Researcher: A helical leucine sits at the centre of this site on the target, a helix-turn-helix domain-containing protein from Gammaproteobacteria. The binder is a nanobody, numbered sequentially rather than by an antibody scheme.

Target sequence: MRTKHTKLLDWLKTATDEAVEATGTTRGYLRQIAYGNKVSSAEIASSIELATGGAVTRQELRPDDWSRIWPELTAA

Starting nanobody: QLQLVESGGGLVQAGGSMRLSCAASGSDDNYVDGWHRQAPGKQRELVAAILGDLTSYDDSVKGRFTISRDNTKNTVYLQMNSLKVEDTAVYYCARSGALIAPPSYWGQGTQVTVSS

How do they meet?

Modeller: Every structure and outcome here is a computed prediction, untested by experiment. In the binder's CDR2, L51 rests against target E49, L50 and G53, and L54 against target S46, E49, L50 and R58. Binder D53 forms a salt bridge with target R58, close to the like charge of target E72. In CDR3, L99 meets target L50 and A51, while I100 reaches target E18 and A19.

Researcher: What happens in the first round, with L51V+A98Q+L99I?

Modeller: It is predicted to be damaging, so the start remains the parent sequence. Both leucines bordering target L50 become beta-branched residues, and glutamine replaces an alanine that grazes target A51, T52 and G53. The variant has no reliable placement, and no single mutation can be blamed.

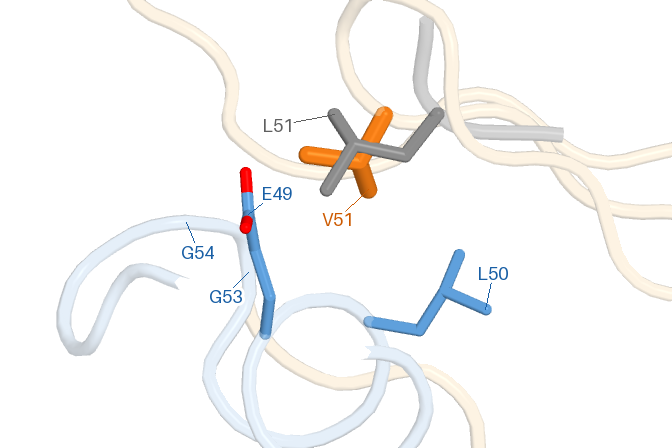
L51V beside target E49, L50 and G53, with the old side chain gray, the new one orange and target residues blue. In every panel, a dashed line is a polar contact in that particular model; the description keeps to bonds found in a majority of the models.

Researcher: And S56T+G97S+I100L?

Modeller: This is predicted to be advantageous and becomes the parent sequence. In CDR2, T56 packs against target L50, which serine only brushes. In CDR3, S97 stays marginal to target T52 and G53, L100 keeps target E18 but loses A19, and unchanged A98 gains packing against target T52. Threonine's extra methyl may help cover the target leucine, though its effect is not isolated.

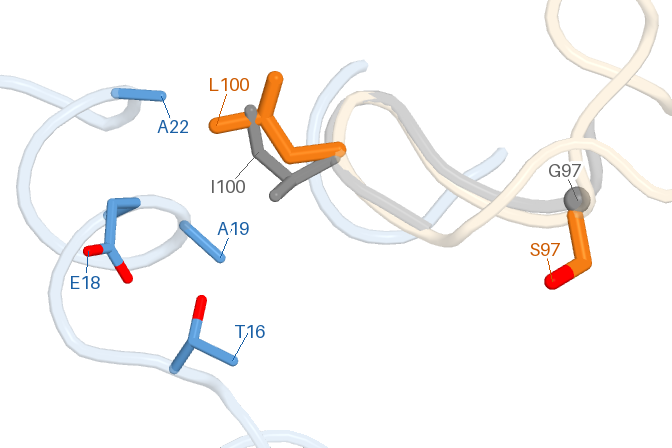
I100L and G97S, with target T16, E18, A19 and A22.

Researcher: What about L54V alone?

Modeller: The prediction is severely damaging. Leucine spans target S46, E49, L50 and R58, whereas with valine no dependable pose emerges. Shorter and branched nearer the backbone, valine probably cannot fill that space.

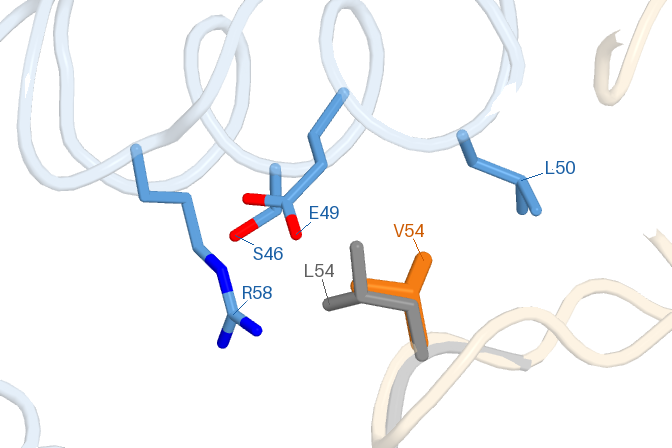
L54V overlaid on the parent pose, with target S46, E49, L50 and R58.

Researcher: How does L51G+L54M+S97E fare?

Modeller: It is predicted to be highly damaging. Glycine removes the side chain lying on target E49, L50 and G53, flexible methionine replaces the other CDR2 leucine, and glutamate adds charge near target T52. The pose is uncertain, so lost packing is only a plausible explanation.

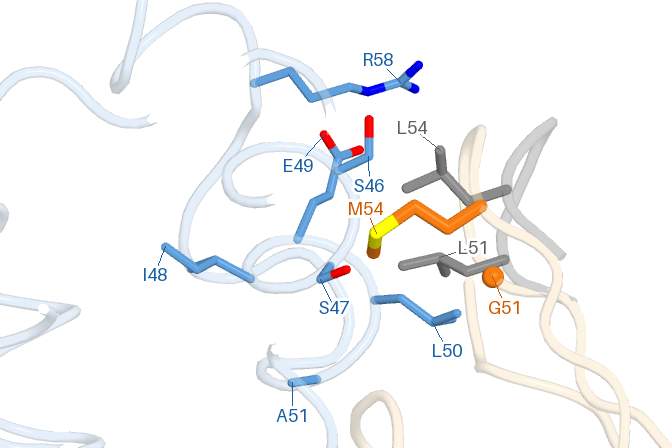
L54M and L51G overlaid on the parent pose, with target S46, E49, L50 and R58.

Researcher: What does V32M+L51K+S97Q do?

Modeller: Together they are predicted to be damaging. In CDR1, M32 touches target L50 as valine does. Binder K51 keeps target G53 but loses E49 and L50, binder Q97 merely skims target G53, and binder A98 loses target T52. A charged lysine may cover this patch less well than leucine.

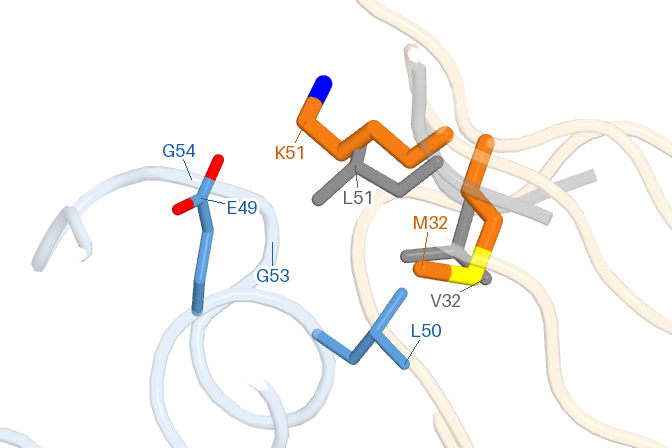
L51K and V32M, with target E49, L50 and G53.

Researcher: And T56Y+S97T?

Modeller: The pair is predicted to be advantageous and is carried forward. Binder position 56 trades target L50 for A22, a small nonpolar surface that could suit an aromatic ring. Binder T97 remains peripheral to target T52 and G53, and binder L100 picks up target A19. Either mutation could contribute.

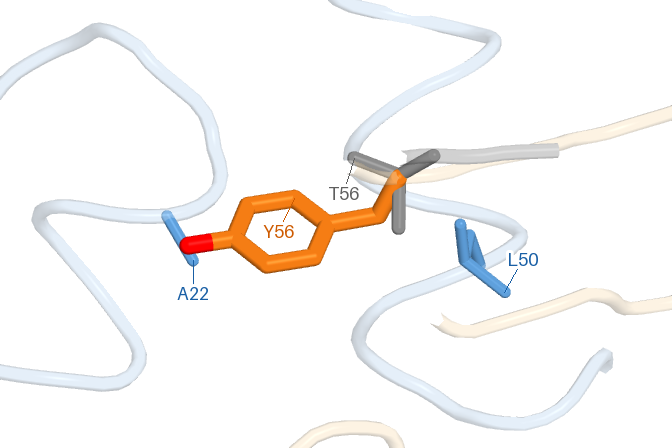
T56Y with target A22 and L50.

Researcher: What comes of A98D?

Modeller: That mutation is predicted to be damaging. Aspartate still lies against target T52, while target L50 gains contact with binder Y56 and loses binder V32. Holding a carboxylate against an uncharged surface may be costly, but the contacts do not settle the cause.

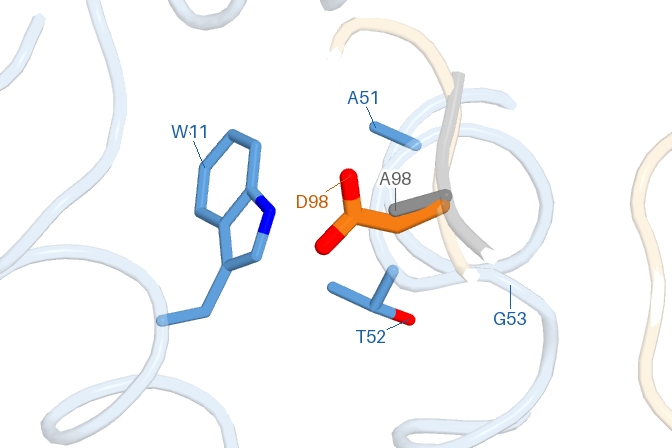
A98D with target W11, A51, T52 and G53.

Researcher: How about V32M+L51H?

Modeller: This round is predicted to be damaging too. Binder M32 retains target L50, but H51 only grazes target L50 and G53 and loses E49. Binder A98 leaves target T52, and the parent's backbone hydrogen bond between binder L99 and target A51 disappears. Histidine may fit poorly, as lysine may, although both come with V32M.

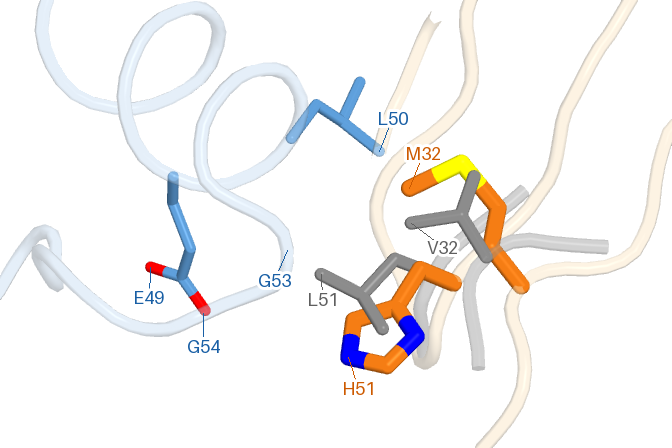
L51H and V32M, with target E49, L50 and G53.

Researcher: And L54A?

Modeller: On its own it is predicted to be severely damaging, leaving no trustworthy pose. A methyl group presumably cannot replace leucine's reach across target S46, E49, L50 and R58, which agrees with the valine result.

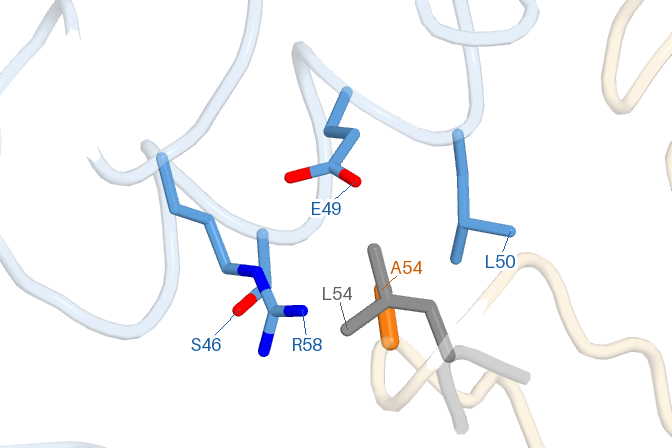
L54A with target S46, E49, L50 and R58.

Researcher: What is the outcome for T55L+L99M?

Modeller: Strongly damaging, by prediction. In the parent sequence, T55 of CDR2 hardly meets target L50, while L99 packs against target L50 and A51 and makes that backbone bond. Methionine has the same backbone groups, so side-chain shape may matter, but the variant cannot be placed reliably and T55L could also be responsible.

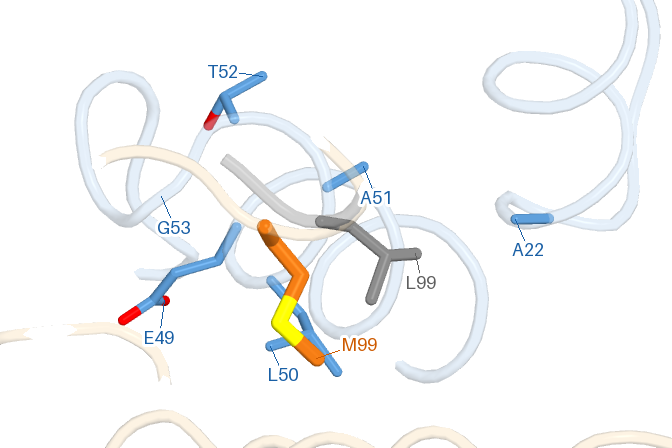
L99M overlaid on the parent pose, with target L50, A51 and T52.

Researcher: And A49W+L99Y?

Modeller: These are also predicted to be highly damaging, with the binding geometry unresolved. Binder A49, in CDR2, sits at the edge of target L50, and binder L99 lies on target L50 and A51. Large rings at these positions might crowd the interface or disturb the nanobody itself.

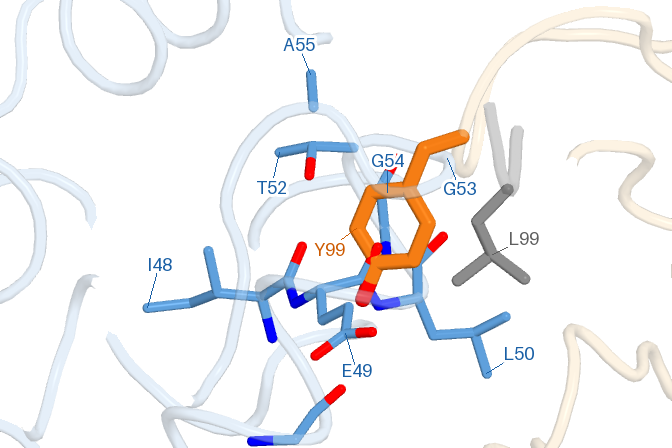
L99Y overlaid on the parent pose, with target L50, A51, T52 and G53.

Researcher: What about L100Y?

Modeller: It is predicted to be advantageous and joins the parent sequence. Tyrosine meets target E18 and A19 just as leucine does, so the contacts alone do not explain the gain. Its broad ring may cover that helical surface better, with a hydroxyl suited to solvent.

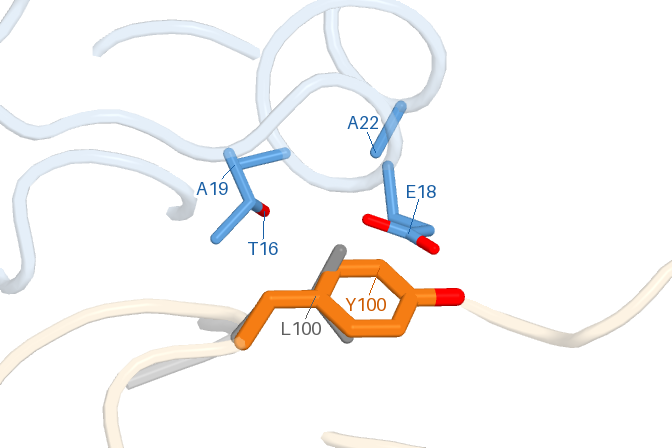
L100Y with target T16, E18, A19 and A22.

Researcher: How does L54E+L99I+Y100D compare?

Modeller: It is predicted to be severely damaging, and no credible pose remains. Acids replace binder side chains that rest on target E49 and E18, which suggests repulsion as well as lost nonpolar surface. Isoleucine also alters the binder residue bonded to target A51.

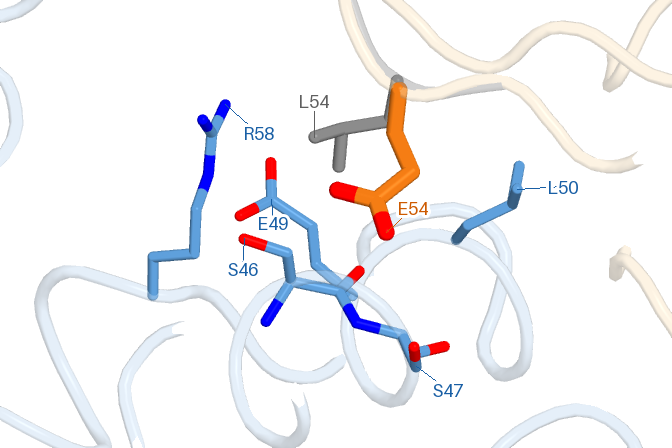
L54E overlaid on the parent pose, with target S46, E49, L50 and R58.

Researcher: And L54I+T97L+Y100L?

Modeller: The combination is predicted to be highly damaging, for reasons the contacts do not reveal. Binder I54 keeps target S46, E49, L50 and R58, L97 still skims target T52 and G53, and L100 keeps target E18 and A19. Undoing the favorable tyrosine probably contributes, and isoleucine's branching may fit less well.

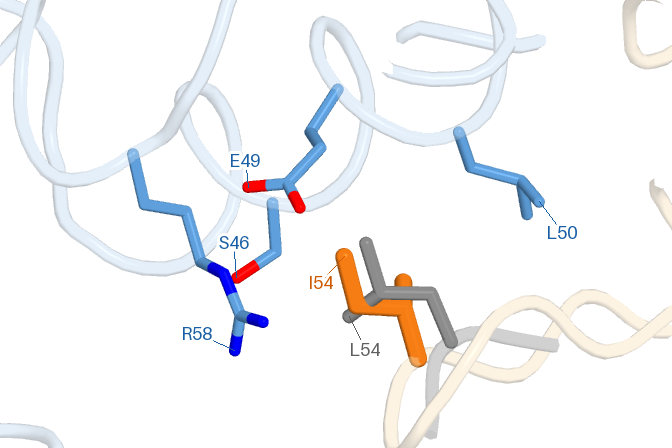
L54I with target S46, E49, L50 and R58.

Researcher: What does D53E change?

Modeller: It is predicted to be tolerated, essentially neutral, and the parent sequence keeps D53. Either acid pairs with target R58 while lying near target E72, so the extra length seems to leave that balance intact.

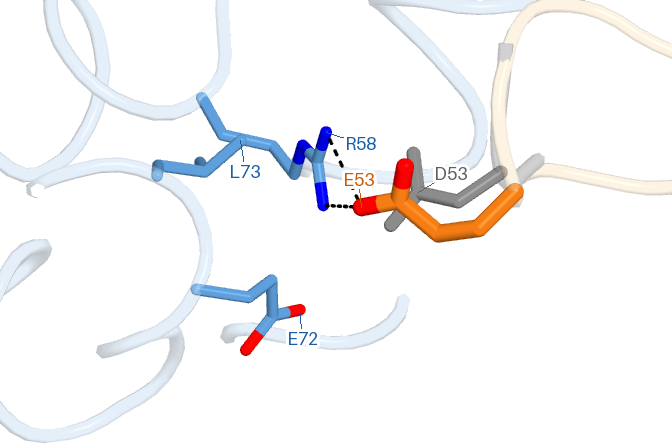
D53E with target R58, E72 and L73.

Researcher: What about V32Y+L54Q+A98V?

Modeller: The predicted effect is strongly damaging. The binder residues against target L50 and T52, V32 and A98, both grow, and a polar amide replaces the leucine lying between target S46 and R58. Without a dependable pose, crowding and lost hydrophobic packing remain conjectures.

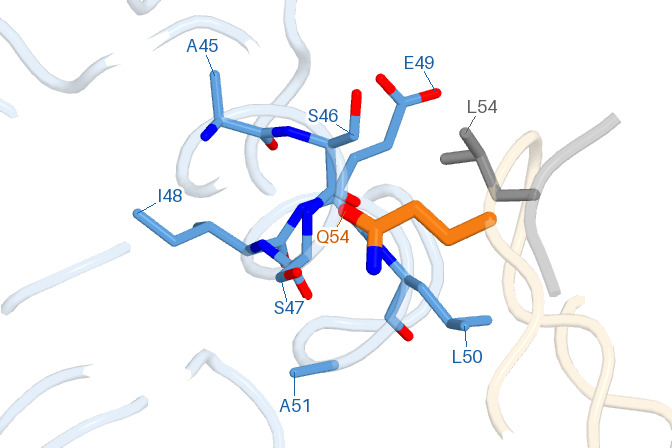
L54Q overlaid on the parent pose, with target S46, E49 and L50.

Researcher: And V32A+L54V+T97A?

Modeller: This is predicted to be severely damaging, again with no reliable placement. Binder positions 32 and 54 both shrink beside target L50, as does position 97 near target T52. L54V alone is similarly harmful in an earlier parent, so it may be enough to explain this.

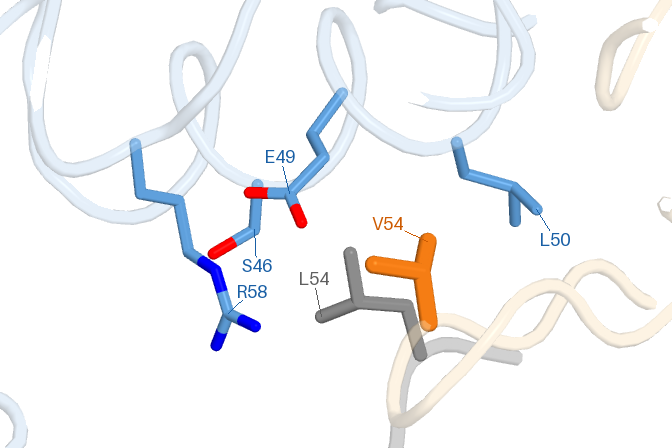
L54V overlaid on the parent pose, with target S46, E49, L50 and R58.

Researcher: Which design ranks highest overall?

Modeller: The one carrying S56Y+G97T+I100Y relative to the start, which it is predicted to surpass by a wide margin, with a confidently modelled interface.

Final sequence: QLQLVESGGGLVQAGGSMRLSCAASGSDDNYVDGWHRQAPGKQRELVAAILGDLTYYDDSVKGRFTISRDNTKNTVYLQMNSLKVEDTAVYYCARSTALYAPPSYWGQGTQVTVSS

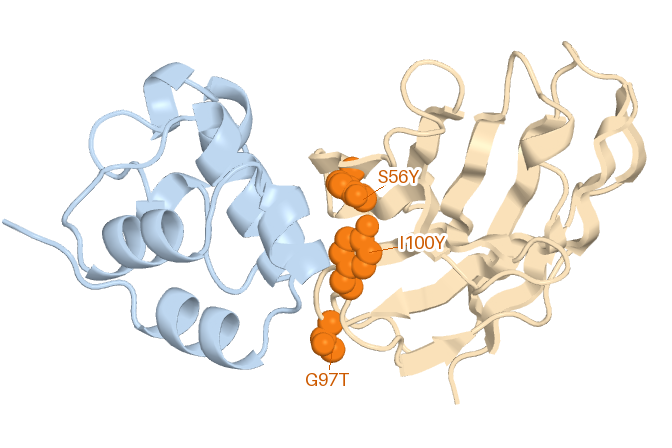
The final complex, with the target pale blue, the binder pale orange and side chains that differ from the start as orange spheres.

Researcher: What does this target want from a binder?

Modeller: The predictions favor closely fitted nonpolar side chains around target L50. Leucine at binder position 54 has the clearest support, since every variant replacing it fares far worse, including valine and alanine alone. They also favor keeping binder V32 and L51 against target L50, and L99 with its backbone bond to target A51, though those positions change only in combinations.

Around that core, they favor either acid at binder position 53 for target R58, alanine at 98 against target T52, and tyrosine at 100 over target E18 and A19. Tyrosine at binder position 56, against target A22, is supported together with T97. They disfavor aspartate at binder position 98, and variants that shorten, reshape or add polarity to the core leucines.